The target is a polymerase nucleotidyl transferase domain-containing protein from Streptomyces.

Target sequence: MSDLMSVSFGPMPLLTDALAGLEGVHRAYICGSWAARYNGEPGPPPADVDVLAVGDPDADALFDLAEEASRRLRRVVNVHRVSAEGWEARTDDPFLTSVRERPLVQLNLDLEAQ

Starting binder: QITYFEKKPNTVEIVYANRLGRISVLARREKDGTLRAGPSVYVPNDKDKAAFRALGEELARIAKALLQ

All structures here are computed rather than measured, so every effect on binding is a prediction.

## Trial 1: D46N

What happens when D46N removes a negative charge from the binder's first helix?

Result: The modelled interface holds level, and the baseline stays. Asp46 only grazes the target's Pro44, as does the similarly shaped asparagine, so the charge seems to matter little.

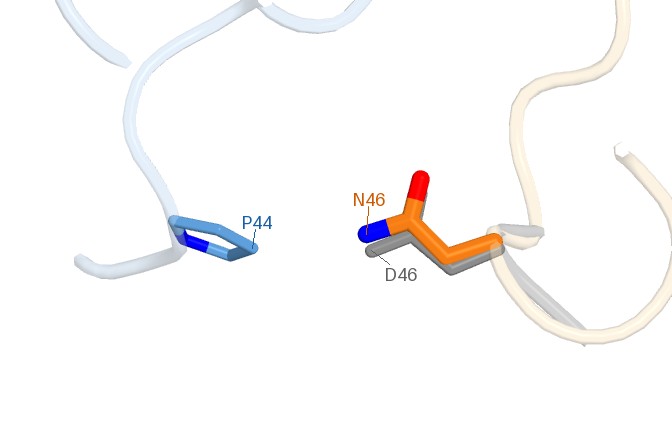
D46N beside the target's Pro44, with the old side chain gray, the new one orange and target residues blue. In every panel, a dashed line is a polar contact in that particular model; the text counts only contacts that most of the models share.

## Trial 2: T11Y, R28I, P44W

How does the binder fare with T11Y in strand 2, R28I in strand 3 and P44W in a loop?

Result: It is predicted to bind far worse, and all three are dropped. Ile28 gives up arginine's salt bridge to the target's Asp64 and most of its contact with Phe63. Trp44 rests against target Ser98 instead of Arg102, while Tyr11 finds no lasting partner. No single mutation can be blamed.

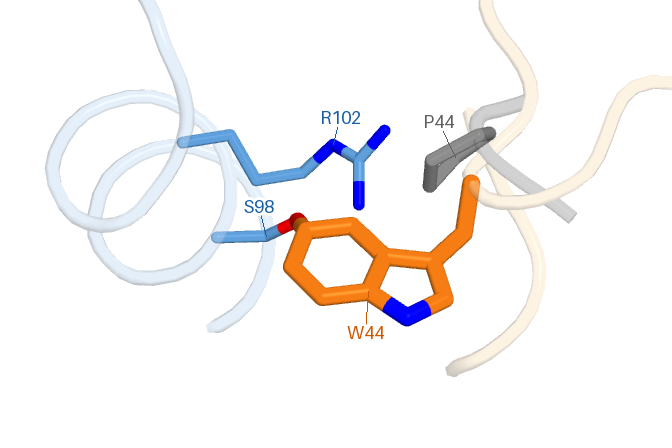
P44W with the target's Ser98 and Arg102.

## Trial 3: L26A, R36F, S40T

What do L26A in strand 3 and R36F and S40T in strand 4 do together?

Result: The modelled interface deteriorates sharply, and the set is discarded. The variant cannot be placed reliably, so only the old contacts are known: binder Leu26 lies against target Ala59 and Phe63, Arg36 pairs with Glu67, and Ser40 meets Asn78 and Val79. Disturbing them all at once may remove too much support.

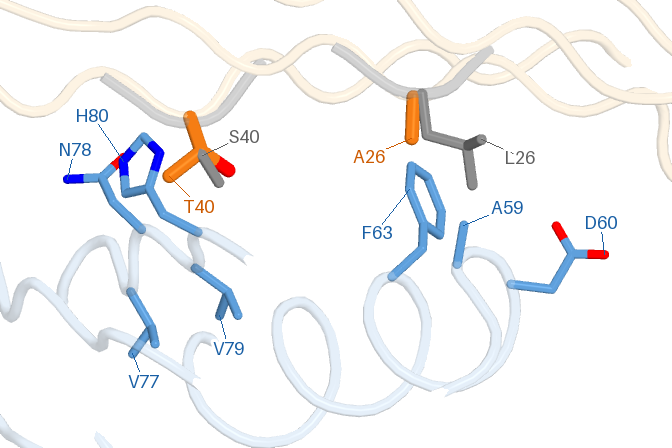
S40T and L26A, laid onto the earlier pose, with the target's Ala59, Asp60, Phe63 and Val77 through His80.

## Trial 4: L35I, G38L, P44A

What follows from L35I and G38L in strand 4, combined with P44A in the next loop?

Result: The variant is predicted to bind better and becomes the baseline. Leu38 supplies a hydrophobic side chain against the target's Phe63, which glycine hardly reaches. Binder Ala44 and Val43 form backbone hydrogen bonds to target Arg102, while position 35 makes no consistent contact either way. Both gains plausibly help, but neither is tested alone.

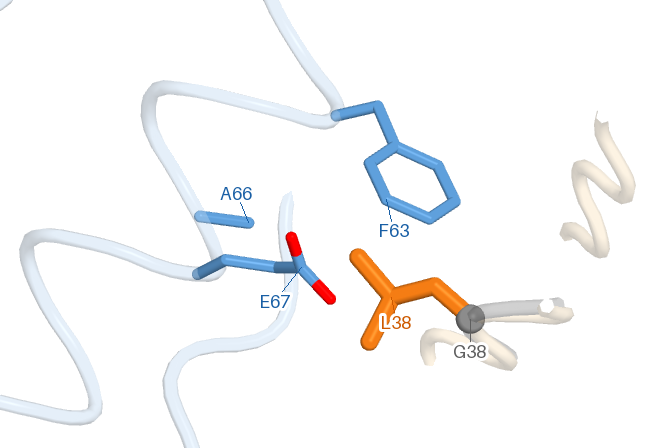
G38L with the target's Phe63, Ala66 and Glu67.

## Trial 5: K49R

Does it matter which positive residue sits in helix 1, as K49R swaps one for another?

Result: The mutation is predicted to stabilize the complex and joins the baseline. Arg49 keeps lysine's salt bridges to the target's Asp48 and Asp50 and also nestles against Asp48. Its broad guanidinium group probably fits this acidic patch more closely.

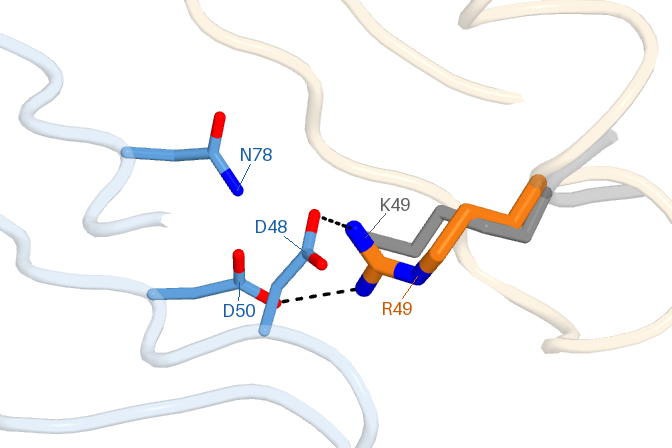
K49R with the target's Asp48, Asp50 and Asn78.

## Trial 6: S24N

What does S24N, a somewhat larger polar residue in strand 3, change?

Result: Predicted binding is about the same, so the baseline keeps serine. Both side chains merely brush the target's His80, suggesting that the extra length buys nothing.

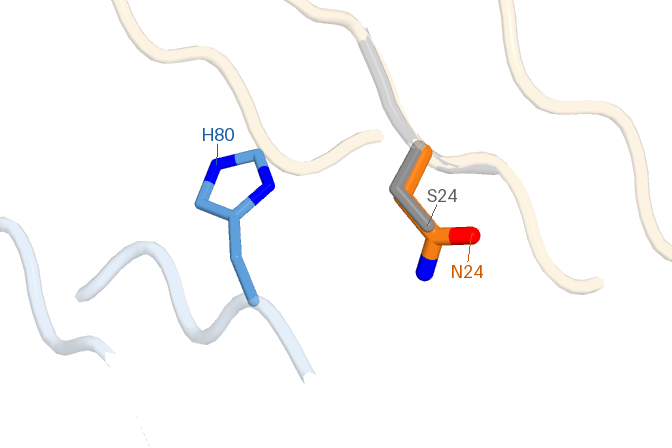
S24N beside the target's His80.

## Trial 7: A37L, S40I, D46S

How do A37L and S40I in strand 4 combine with D46S in helix 1?

Result: They are predicted to diminish binding and are set aside. Ile40 loses serine's contact with the target's Asn78, Ser46 loses a faint touch on Ser33 and Arg37, and Leu37 still only skims Phe63. The binder settles differently, gaining a salt bridge from its Lys8 to target Asp58 but losing Val41's backbone hydrogen bond to Asn78.

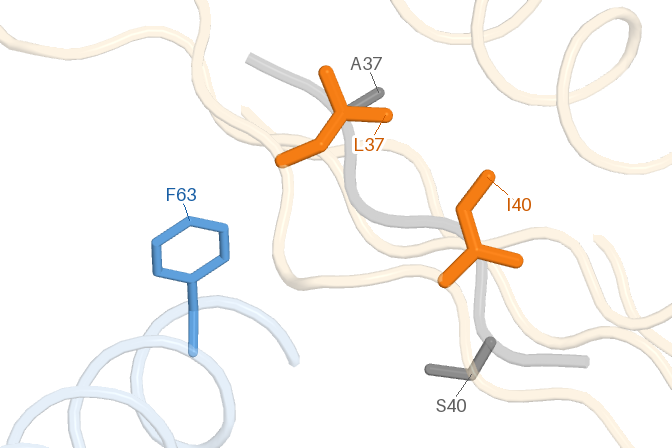
S40I and A37L near the target's Phe63, with the old binder laid onto the new pose.

## Trial 8: V41S

What is the effect of V41S, which puts a small polar side chain in strand 4?

Result: The modelled interface deteriorates, and valine stays. The backbone hydrogen bond to the target's Asn78 survives, though neighboring binder Tyr42 loses its bond to Arg102. Valine's branched side chain favors strands and may steady this segment.

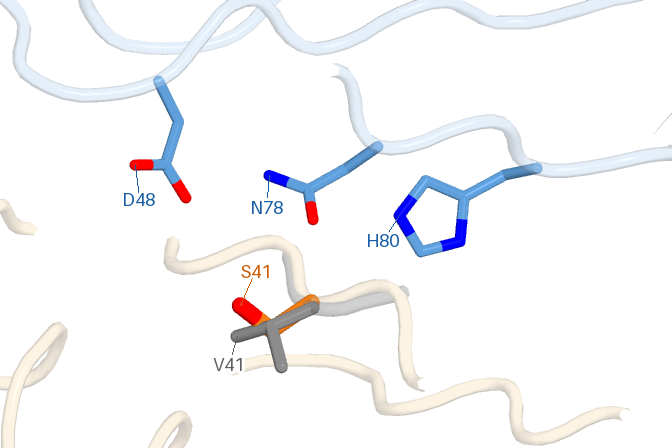
V41S with the target's Asp48, Asn78 and His80.

## Trial 9: R36F, L38K, V41H

How does strand 4 respond to R36F, L38K and V41H?

Result: The trio is predicted to destabilize the complex severely and is not kept. Phe36 abandons arginine's contacts with the target's Phe63 and Glu67. Lys38 forms its own salt bridge to Glu67, and His41 hydrogen-bonds to target Asp48, but binder Tyr42 and Val43 lose their bonds to Arg102. New polar contacts evidently need not offset lost ones.

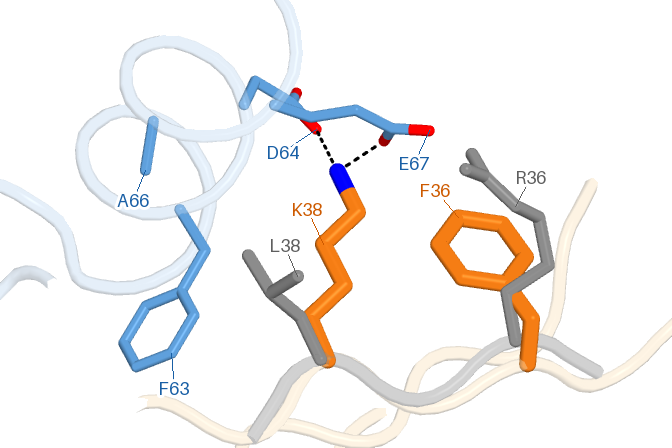
L38K and R36F with the target's Phe63, Asp64, Ala66 and Glu67.

## Trial 10: R22E

What if R22E reverses a charge in strand 3?

Result: The binder is predicted to bind much worse, so Arg22 remains. Glu22 still lies against the target's His80 and Phe95, even hydrogen-bonding to the histidine, but binder Tyr42 loses its hold on Ser98. A carboxylate may be a poorer neighbor than arginine for these aromatic rings, on a target surface already rich in acids.

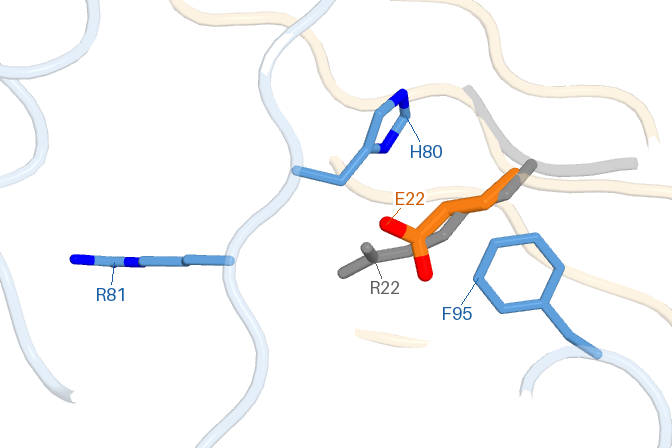
R22E with the target's His80, Arg81 and Phe95.

## Trial 11: R19K

Does R19K, exchanging positive residues in a binder loop, make a difference?

Result: The modelled interface is essentially unchanged, as is the baseline. Either residue makes only glancing contact with the target's Pro94, so this position looks peripheral.

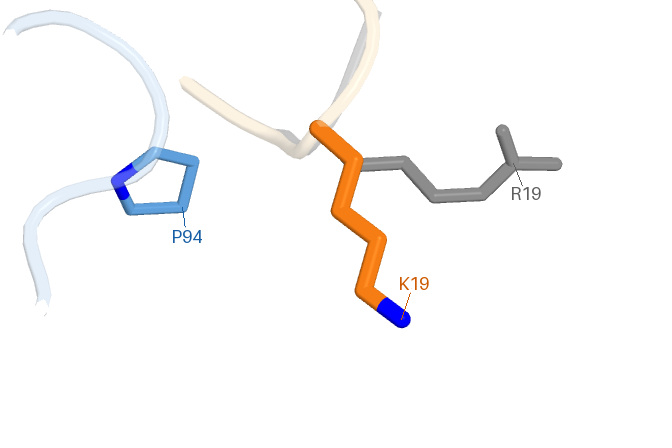
R19K beside the target's Pro94.

## Trial 12: R36M

What comes of R36M, which keeps a long side chain in strand 4 but removes its charge?

Result: It is predicted to diminish binding, and arginine is retained. Met36 cannot form the salt bridge to the target's Glu67 and scarcely reaches Phe63. Both variants carrying Phe36 lose this arginine too, so length or hydrophobicity seems no substitute for charge.

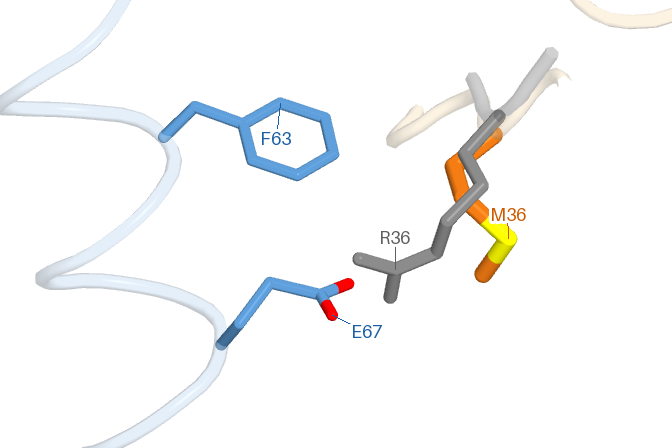
R36M with the target's Phe63 and Glu67.

## Trial 13: V41A

How does V41A, small but nonpolar, compare with the baseline?

Result: The mutation is predicted to destabilize the complex and is dropped. The backbone bond to the target's Asn78 persists, so the contacts do not explain the loss. Like serine, alanine lacks valine's branching, which again points to strand support.

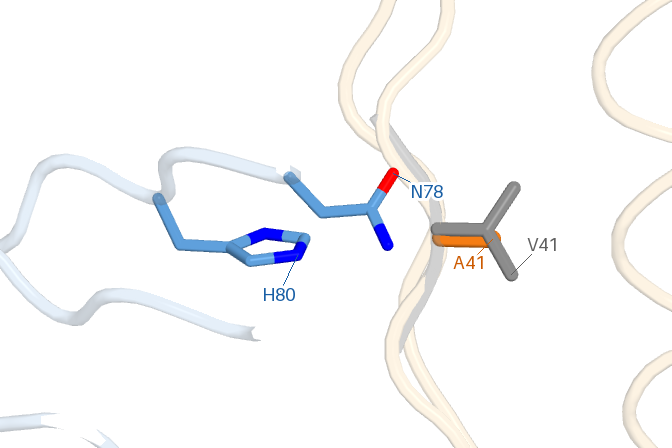
V41A with the target's Asn78 and His80.

## Trial 14: D46S

What does D46S do on its own in helix 1?

Result: The variant is predicted to bind worse, and Asp46 stays. Serine loses the light contact with the target's Ser33 and Arg37, and binder Tyr42, Val43 and Ala44 lose their hydrogen bonds to Arg102. Since asparagine is tolerated in trial 1, shape may matter more than charge in positioning the adjoining loop.

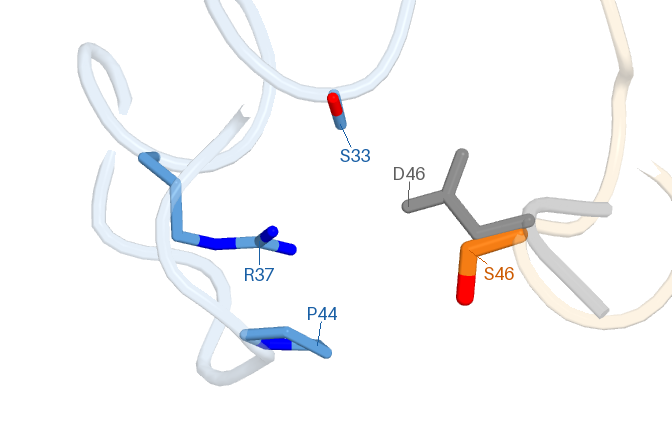
D46S with the target's Ser33, Arg37 and Pro44.

## Trial 15: A37L

And what does A37L do alone in strand 4?

Result: The modelled interface deteriorates, so alanine is kept. Leucine makes no stable contact with the target, while binder Leu38 slips from Glu67 and Tyr42 loosens from Ser98 and Arg102. The added bulk may nudge the strand out of position.

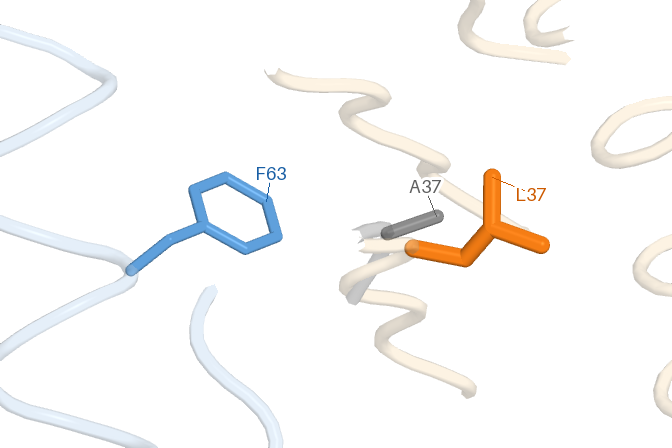
A37L near the target's Phe63.

## Trial 16: L26R

What happens when L26R trades a hydrophobic residue in strand 3 for a charged one?

Result: The mutation is predicted to boost binding and enters the baseline. Arg26 preserves leucine's contacts with the target's Ala59 and Phe63 and adds a salt bridge to Asp60. Serving both nonpolar and acidic neighbors apparently outweighs losses elsewhere, including binder Glu13's salt bridge to Arg81.

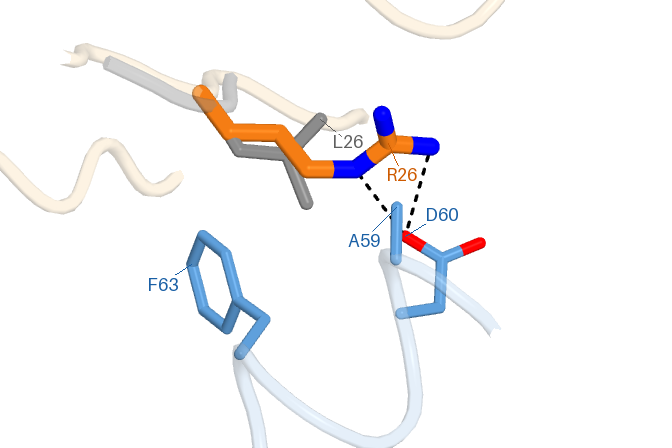
L26R with the target's Ala59, Asp60 and Phe63.

## What this target wants

The best design carries L26R, L35I, G38L, P44A and K49R, and is predicted to bind far better than the starting binder.

Final binder: QITYFEKKPNTVEIVYANRLGRISVRARREKDGTIRALPSVYVANDKDRAAFRALGEELARIAKALLQ

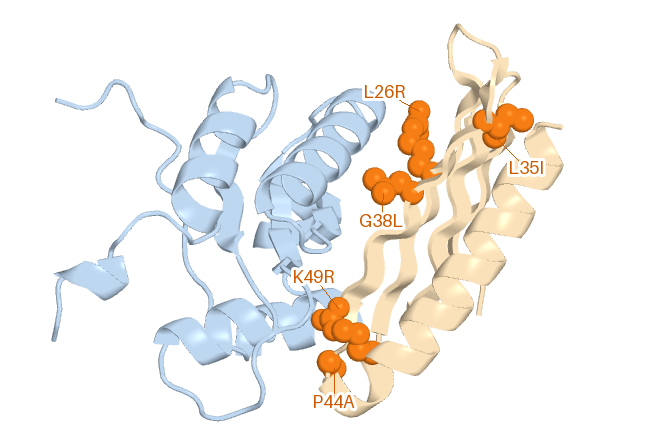
The final complex, with the target pale blue, the binder pale orange and side chains that differ from the start as orange spheres.

The predictions favor arginines facing the target's acidic patches. Binder Arg26, Arg28 and Arg36 pair with Asp60, Asp64 and Glu67 along one helix, while they and hydrophobic Leu38 surround its Phe63. Binder Arg49 and Arg53 engage the patch formed by target Asp48 and Asp50, and Arg22 suits His80 and Phe95.

Strand 4 and the following loop carry the rest. The binder's small Ser40 and the backbone of branched Val41 meet target Asn78. Aromatic Tyr42 sits among His80, Phe95, Ser98 and Val99, and joins the backbone of Val43 and Ala44 in hydrogen-bonding to Arg102.

Binder positions 19 and 24 tolerate the conservative swaps tried. The predictions argue against a negative charge at 22, an uncharged residue at 36, added bulk at 37, and smaller side chains at 41 or 46.